# Reshaping a nanobody against a Campylobacter acyl carrier protein

The target, acyl carrier protein from Campylobacter (possibly one domain of it): MDKKIAKFKDTIECDEPITPQTPLDSLAEWDSMGKISTIVMLADDYNHTLTYDELKELKVVGDILDLMNE

The starting nanobody: EVQLVESGGGLVQPGGSLTLSCAASGFSFSILTMAWYRQAPGKKRELVAGITSDGRTRYMDSVKGRFTISRDNAKNSVYLQMNSLRAEDTAVYYCATFVEYEDEYGEEQLLLLWGQGTLVTVSS

This is the structural model for those sequences.
């Protein structure tokens, strides 16, 4: 879990403390650039191509971490 | 049809400069958030710079102060000005965005759109 959080923070360039319960829309880094970077990371590192329905359902950091599975 | 086309890559000496361009076509609206990525041989793609539709920019730390992203809405284009180039900047540079569209069944879909890439080689 700590490694996944660190990877997500690096992906969106977030320096603030976050937890799996942190709302994504509370993060300034969860903008269009953060979303693009996350989509690329999931595809490249976890072979997960994010669907539009999945994008709409992302509400908290934990939702991203749950997709970071090999 | 929807396309992103990069240009401006080439061979440059360390300390040199290049300007990359990305032209978008087939879009009926203003430029979305646009980003430049790069991929060096044997490495994963990494974000270099991005620019939002309202002009806010973000850069990876290693390029801050050397690279500048900009856009021209009238030309549907984004640019990456690269100064003080280093050997580590050698990579294929890609322009990227995502587009939301409605498929033939009425369901919204997400398309991550990439250009063909333009090669930048910084040789010492």
């Amino acid at each position: 879990m700590d490694k996944k959080i660190a990877k997500f923070k690096d992906t969106i360039e977030c320096d603030e403390p976050i937890t799996p319960q942190t709302p994504l829309d509370s993060l300034a880094e969860w903008d269009s650039m953060g979303k693009i970077s996350t989509i690329v990371m999931l595809a490249d590192d976890y072979n997960h191509t994010l669907t539009y329905d999945e994008l709409k359902e992302l509400k908290v950091v934990g939702d991203i971490l749950d997709l970071m599975n090999e | 049809e929807v396309q992103l086309v990069e240009s401006g890559g080439g061979l440059v000496q360390p300390g040199g400069s290049l300007t990359l361009s990305c032209a978008a076509s087939g879009f009926s609206f203003s430029i979305l958030t646009m980003a430049w990525y790069r991929q060096a041989p044997g490495k994963k793609r990494e974000l270099v710079a991005g620019i939002t539709s309202d002009g806010r920019t973000r850069y990876m730390d290693s390029v801050k102060g050397r690279f500048t992203i900009s856009r021209d809405n009238a030309k549907n284009s984004v640019y990456l000005q690269m100064n003080s180039l280093r050997a580590e900047d050698t990579a294929v540079y890609y322009c990227a965005t995502f587009v939301e569209y409605e498929d033939e069944y009425g369901e919204e879909q997400l398309l991550l759109l990439w250009g063909q890439g333009t090669l930048v080689t910084v040789s010492s």

The site is mostly helical, with a hydrophobic stretch formed by target Met33, Ile36, Ile39 and Val40. Binder Thr33, Tyr37, Arg58, Phe98 and Trp114 initially cover it. The binder's CDR3 loop also reaches target Tyr52 and Leu55, while its framework residues Lys44 and Arg45 form salt bridges with target Asp45 and Asp44. Numbering is sequential along each chain and follows no antibody scheme.

All structures and binding effects described here are computed, not measured. Each mutant is made from, and compared with, the baseline, meaning the best design so far.

## 1. E108Y and L110I

Together, the CDR3 replacements E108Y and L110I leave the prediction about level, and the baseline stays. Binder Tyr108 still lies against target Tyr52 but lacks the glutamate's hydrogen bond to it. Binder Ile110 also stays on that ring, exchanging target Leu55 for Leu50 and Thr51. The lost contacts may be minor, or the new ones may offset them.

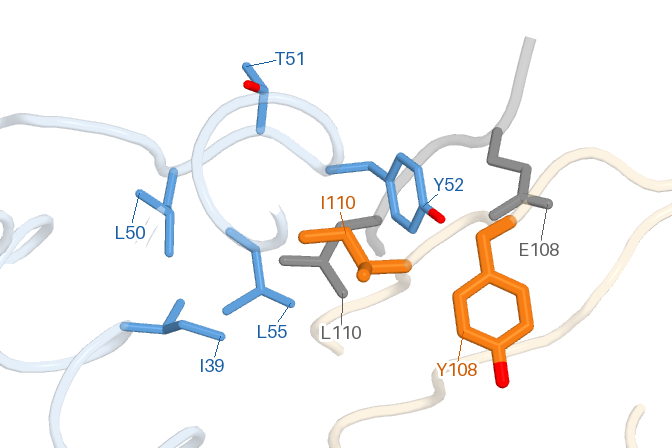
L110I and E108Y near target Leu50, Thr51, Tyr52 and Leu55, with old side chains gray, new ones orange and target residues blue. The close-ups each come from a single predicted structure, whose polar contacts are dashed; the discussion ignores those that don't recur across predictions.

## 2. T33G and E108L

T33G in CDR1 with E108L in CDR3 is expected to make little difference and is not kept. Glycine gives up the threonine's hydrogen bond to target Ser32 and most of its packing, while binder Leu108 has a backbone hydrogen bond with target Tyr52. Some other CDR3 packing disappears, but binder Phe98 reaches target Lys35 and binder Leu112 reaches target Ile36, perhaps compensating.

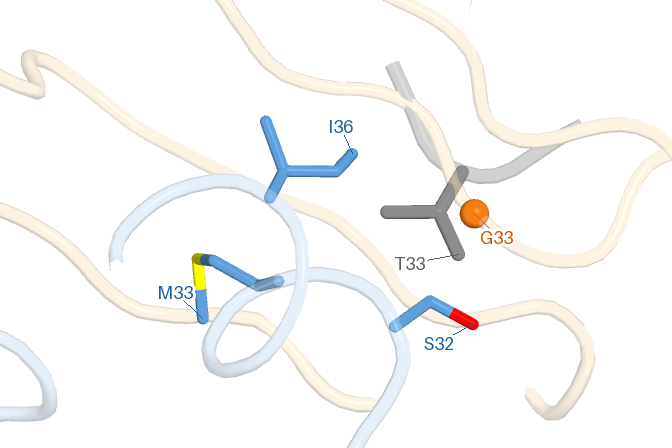
T33G beside target Ser32, Met33 and Ile36.

## 3. G50V and L112I

With G50V in CDR2 and L112I in CDR3, the mutant comes out behind in the prediction. In the baseline, binder Gly50 grazes target Met33, and binder Leu112 lightly meets target Ile39 and Val40. The mutant cannot be placed reliably, so its contacts are unknown. Valine may need room that glycine does not, although either replacement could be responsible.

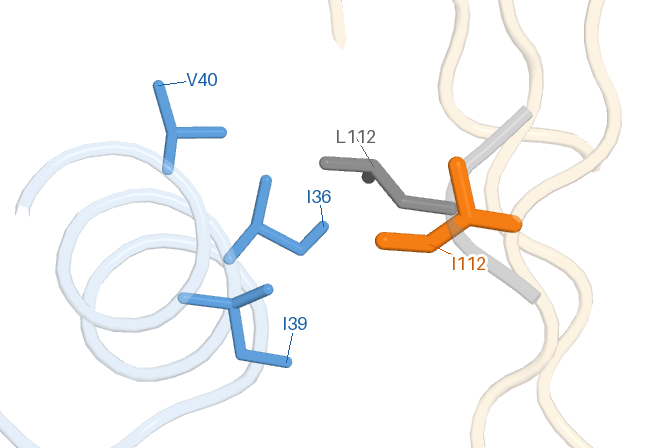
L112I with target Ile36, Ile39 and Val40.

## 4. R56E and Q109G

Pairing R56E in CDR2 with Q109G in CDR3 is predicted to be roughly neutral, so the baseline stands. Binder position 56 makes no lasting target contact with either charge, and position 109 only brushes target Tyr52 before and after. A salt bridge appears between binder Glu108 and target Lys56, without evident net benefit.

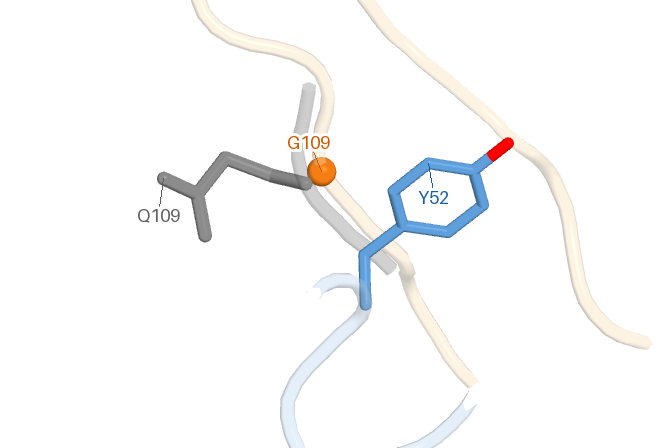
Q109G next to target Tyr52.

## 5. Y59E and L112Y

Y59E in CDR2 and L112Y in CDR3 are together expected neither to help nor to hurt, and are set aside. Binder position 59 loses a faint contact with target Glu13, Tyr112 of the binder merely skims target Ile39, and binder Lys44 loses its salt bridge to target Asp45. Position 112 apparently has room for a ring but makes little use of it.

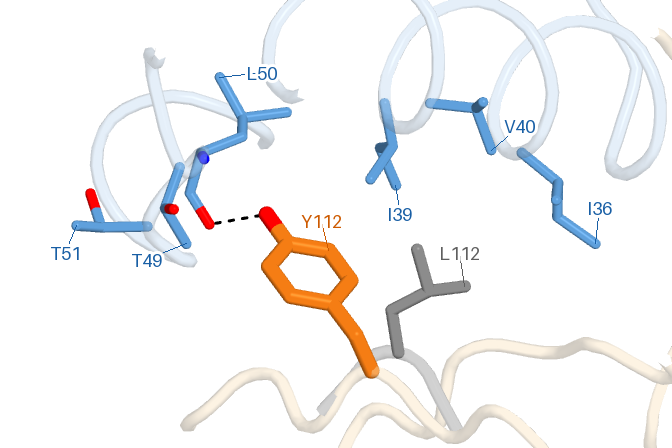
L112Y among target Ile36, Ile39, Val40 and Leu50.

## 6. G50Y and R58K

The CDR2 pair G50Y and R58K is expected to hurt. In the baseline, binder Arg58 rests against target Met33, with binder Gly50 just within reach of it. No dependable arrangement emerges for the mutant. A tyrosine ring could crowd the methionine, but its effect cannot be separated from the lysine's.

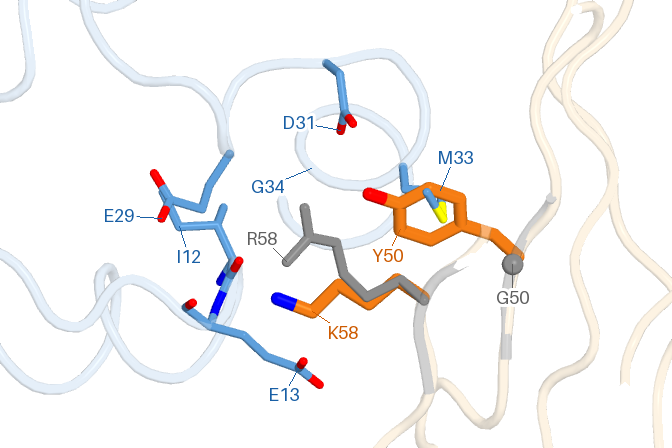
R58K and G50Y laid onto the earlier design's pose, near target Glu13, Asp31 and Met33.

## 7. T33R and R58K

Combining T33R with R58K puts the mutant behind in the prediction. Binder Thr33 lies against target Ser32, Met33 and Ile36 in the baseline, where a long, charged arginine would plausibly fit poorly. The mutant's placement is too uncertain to confirm this, and R58K, shared with the previous mutant, may also contribute.

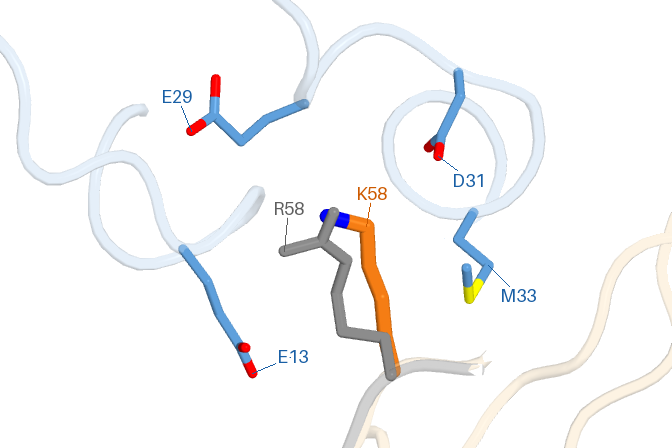
R58K superimposed on the earlier design's pose, with target Glu13, Glu29, Asp31 and Met33.

## 8. T33A and F98L

With T33A in CDR1 and F98L in CDR3, the mutant comes out far ahead in the prediction and becomes the baseline. Binder Ala33 loses the threonine's hydrogen bond but still sits against target Ser32 and Met33. Binder Leu98 keeps target Ile36 and trades target Ile39 for Ser32.

Around them, binder Leu32 gains a backbone hydrogen bond with target Ser32, binder Arg56 pairs with target Asp31, and binder Leu112 meets target Ile36. Binder Lys44 no longer lies near the like-charged target Lys7, and binder Glu100 leaves target Tyr52. The smaller side chains may let the surfaces settle together, though neither can be credited alone.

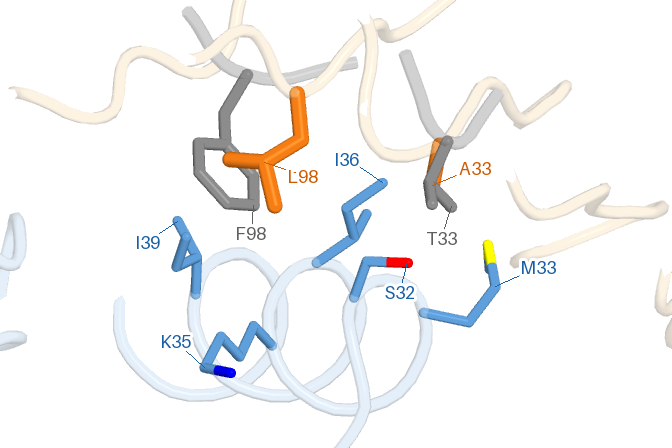
F98L and T33A facing target Ser32, Met33, Lys35, Ile36 and Ile39.

## 9. G50Y and L112N

G50Y with L112N is expected to hurt badly. Binder Leu112 now nestles against target Ile36 and Ile39 in the baseline, a greasy surface ill suited to polar asparagine. Tyrosine again adds bulk where binder Gly50 approaches target Met33. Both explanations are tentative, since the mutant yields no trustworthy complex.

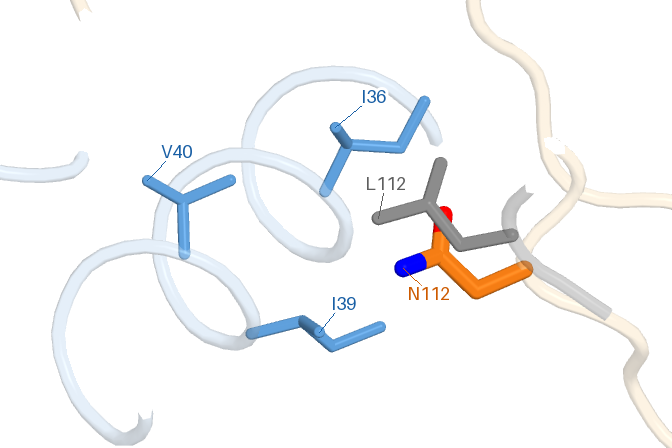
L112N opposite target Ile36, Ile39 and Val40.

## 10. L98A and L110I

The CDR3 replacements L98A and L110I come out behind in the prediction. Binder Ala98 retains target Ile36 but no longer reaches Ser32, and binder Ile110 retains target Leu55 but loses Tyr52. Because L110I is tolerated in the first mutant, the likelier cause is that alanine is too short, although the surrounding sequence differs.

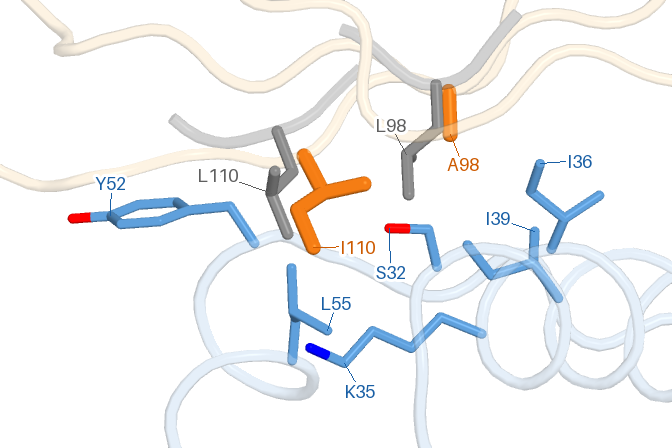
L98A and L110I with target Ser32, Ile36, Tyr52 and Leu55.

## 11. S30R and T57I

S30R in CDR1 plus T57I in CDR2 is expected to help, and both join the baseline. Neither position holds a consistent target contact before or after. The visible gain is a hydrogen bond from binder Arg58 to the backbone of target Ile12. The neighbouring isoleucine might help orient that arginine, but direct contacts do not explain the result.

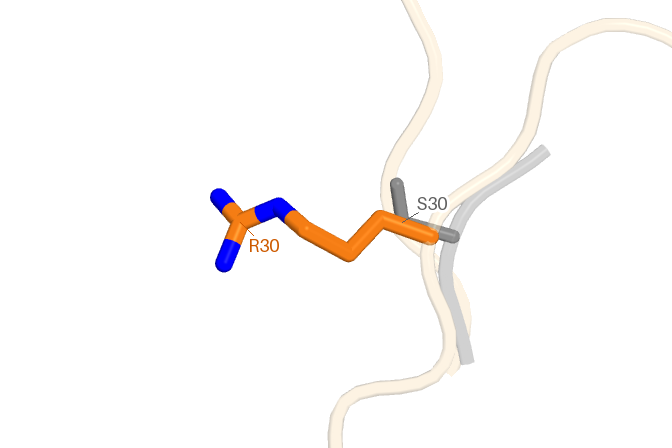
S30R, with no target residue close enough to draw.

## 12. M34I and L98W

M34I in CDR1 and L98W in CDR3 leave the mutant far behind in the prediction. Binder position 34 only grazes target Met33 either way. Binder Trp98 keeps target Ile36 and adds Ile39 and Leu55, but leaves Ser32. Binder Leu32 loses its backbone hydrogen bond, and binder Ala33 and Leu110 part from target Met33 and Leu55, respectively. The large ring seems to gain its contacts by pushing others apart.

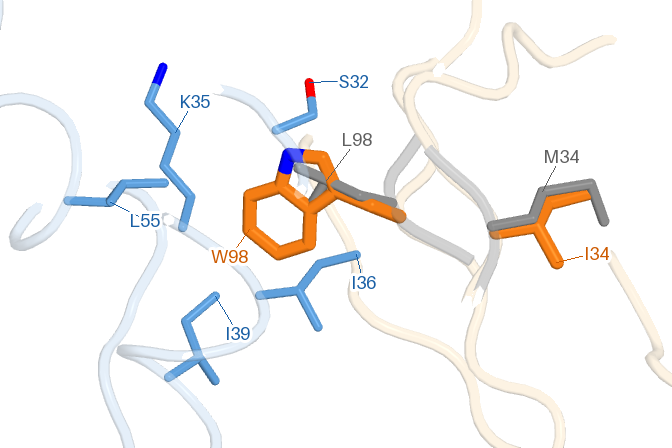
L98W and M34I near target Ser32, Ile36, Ile39 and Leu55.

## 13. Y101I and L110E

The CDR3 pair Y101I and L110E comes out ahead in the prediction and is carried into the baseline. Binder position 101 has no stable target contact in either form. Position 110 exchanges hydrophobic contact with target Leu55 for a salt bridge to target Lys35.

Binder Leu98 now also meets that lysine, and binder Gln109 settles against target Tyr52. Hydrogen bonds are lost between binder Arg58 and target Ile12, and between binder Leu112 and target Tyr52. The new charge pair is a plausible source of the gain, though L110E is not tested alone.

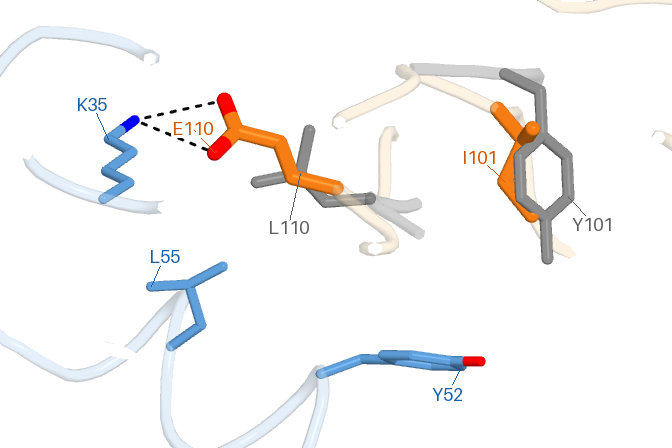
L110E and Y101I with target Lys35, Tyr52 and Leu55.

## 14. I51Y and R58Y

Making I51Y and R58Y in CDR2 is expected to hurt. Binder position 51 stays at the fringe of target Met33. In the baseline, binder Arg58 forms a salt bridge with target Glu13, lies along target Met33, and hydrogen bonds to the target's Ser37 and Thr11 backbone. Tyrosine contacts only the glutamate, through packing and a hydrogen bond, and binder Ala33 also loses target Met33. A neutral ring probably cannot match arginine's charge and spread of hydrogen bond donors.

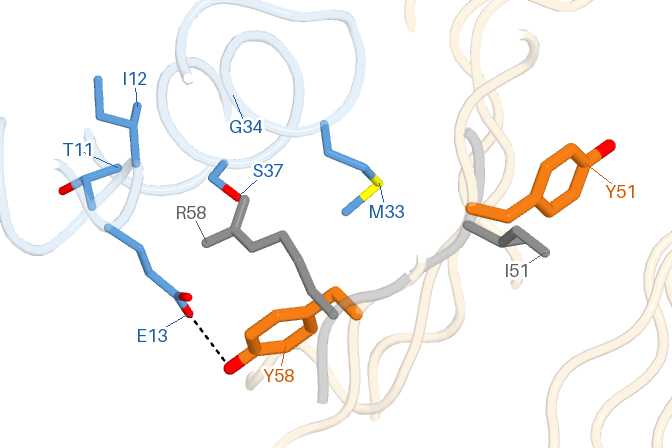
R58Y and I51Y near target Thr11, Glu13, Met33 and Ser37.

## 15. R58H and E110D

R58H with E110D falls far behind in the prediction. Binder His58 keeps target Met33 and hydrogen bonds to target Asp31, but drops the arginine's polar partners. Binder Asp110 pairs with target Lys56 instead of Lys35 and touches target Tyr52. It also has a backbone hydrogen bond with target Asp53, whose like charge lies close.

Binder Tyr37 gains hydrogen bonding to target Ser37 and binder Leu98 reaches target Tyr52, yet binder Leu32 and Ala33 lose their hold on the target's Ser32 and Met33 patch. The interface appears to shift, suggesting that preserving charge at position 110 may not be enough.

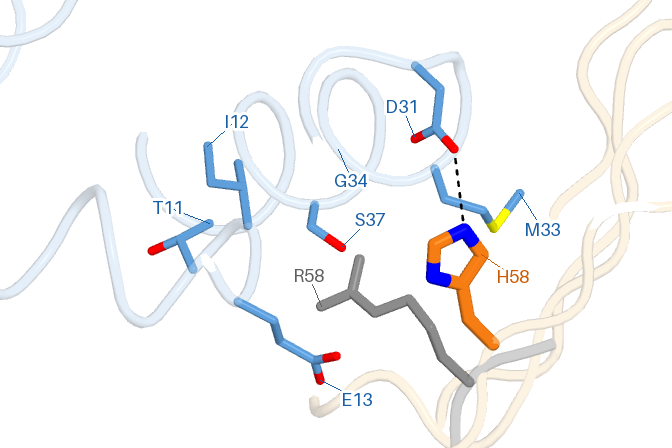
R58H among target Thr11, Glu13, Asp31, Met33 and Ser37.

## 16. G50D and L112G

G50D and L112G together are expected to hurt greatly. Aspartate would put a charge beside hydrophobic target Met33, while glycine removes the side chain covering target Ile36 and Ile39. Either could disrupt the interface, but the modelled complex is too uncertain to show how.

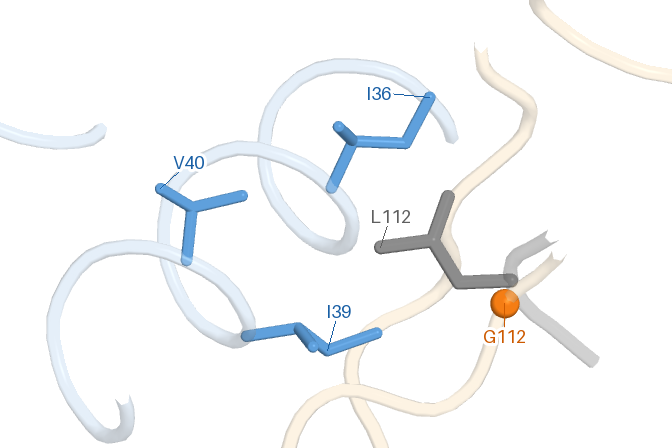
L112G laid onto the earlier design's pose, beside target Ile36, Ile39 and Val40.

## 17. T52K and L111V

With T52K in CDR2 and L111V in CDR3, the mutant comes out far behind in the prediction. In the baseline, binder Thr52 touches target Met33 and binder Leu111 leans on target Tyr52. Lysine may crowd the methionine and valine may fall short of the ring, though there is no reliable placement to check.

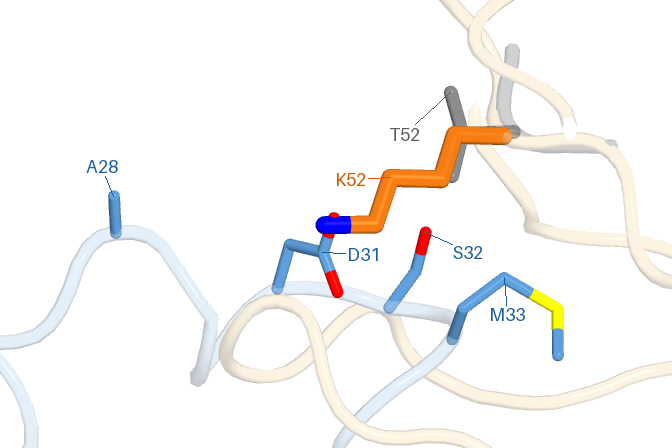
T52K overlaid on the earlier design's pose, near target Ala28, Asp31, Ser32 and Met33.

## The resulting design

Mutant 13 is the best overall, carrying S30R, T33A, T57I, F98L, Y101I and L110E. It comes out far ahead of the start in the prediction, with a confidently modelled interface.

Its sequence: EVQLVESGGGLVQPGGSLTLSCAASGFSFRILAMAWYRQAPGKKRELVAGITSDGRIRYMDSVKGRFTISRDNAKNSVYLQMNSLRAEDTAVYYCATLVEIEDEYGEEQELLLWGQGTLVTVSS

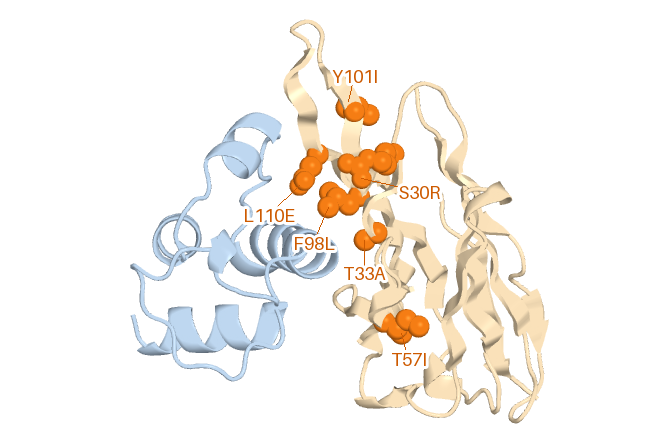
The whole final complex, with the target pale blue, the binder pale orange and side chains that differ from the start as orange spheres.

## What this target wants from a binder

The predictions favor a close fit around target Ser32, Met33 and Ile36, built from a small alanine at binder position 33 and a medium-sized leucine at 98. Binder Leu32 adds a backbone hydrogen bond, while binder Ala35, Leu47 and Thr52 surround the methionine. The binder's hydrophobic and aromatic Tyr37, Leu112 and Trp114 cover target Ile36, Ile39 and Val40, and its Gln109 and Leu111 meet target Tyr52.

Around this core, they favor complementary charges with enough reach, especially binder Arg58 for target Glu13 and binder Glu110 for target Lys35. Binder Lys44, Arg45, Arg56 and Glu107 pair with target Asp45, Asp44, Asp31 and Lys56, respectively.

On the binder, the predictions argue against replacing Gly50 or Arg58, putting long positive side chains at 33 or 52, using alanine or tryptophan at 98, shortening Glu110 to aspartate, or putting asparagine or glycine at 112. Each of these cautions comes from paired replacements, so the share belonging to any single position remains an inference.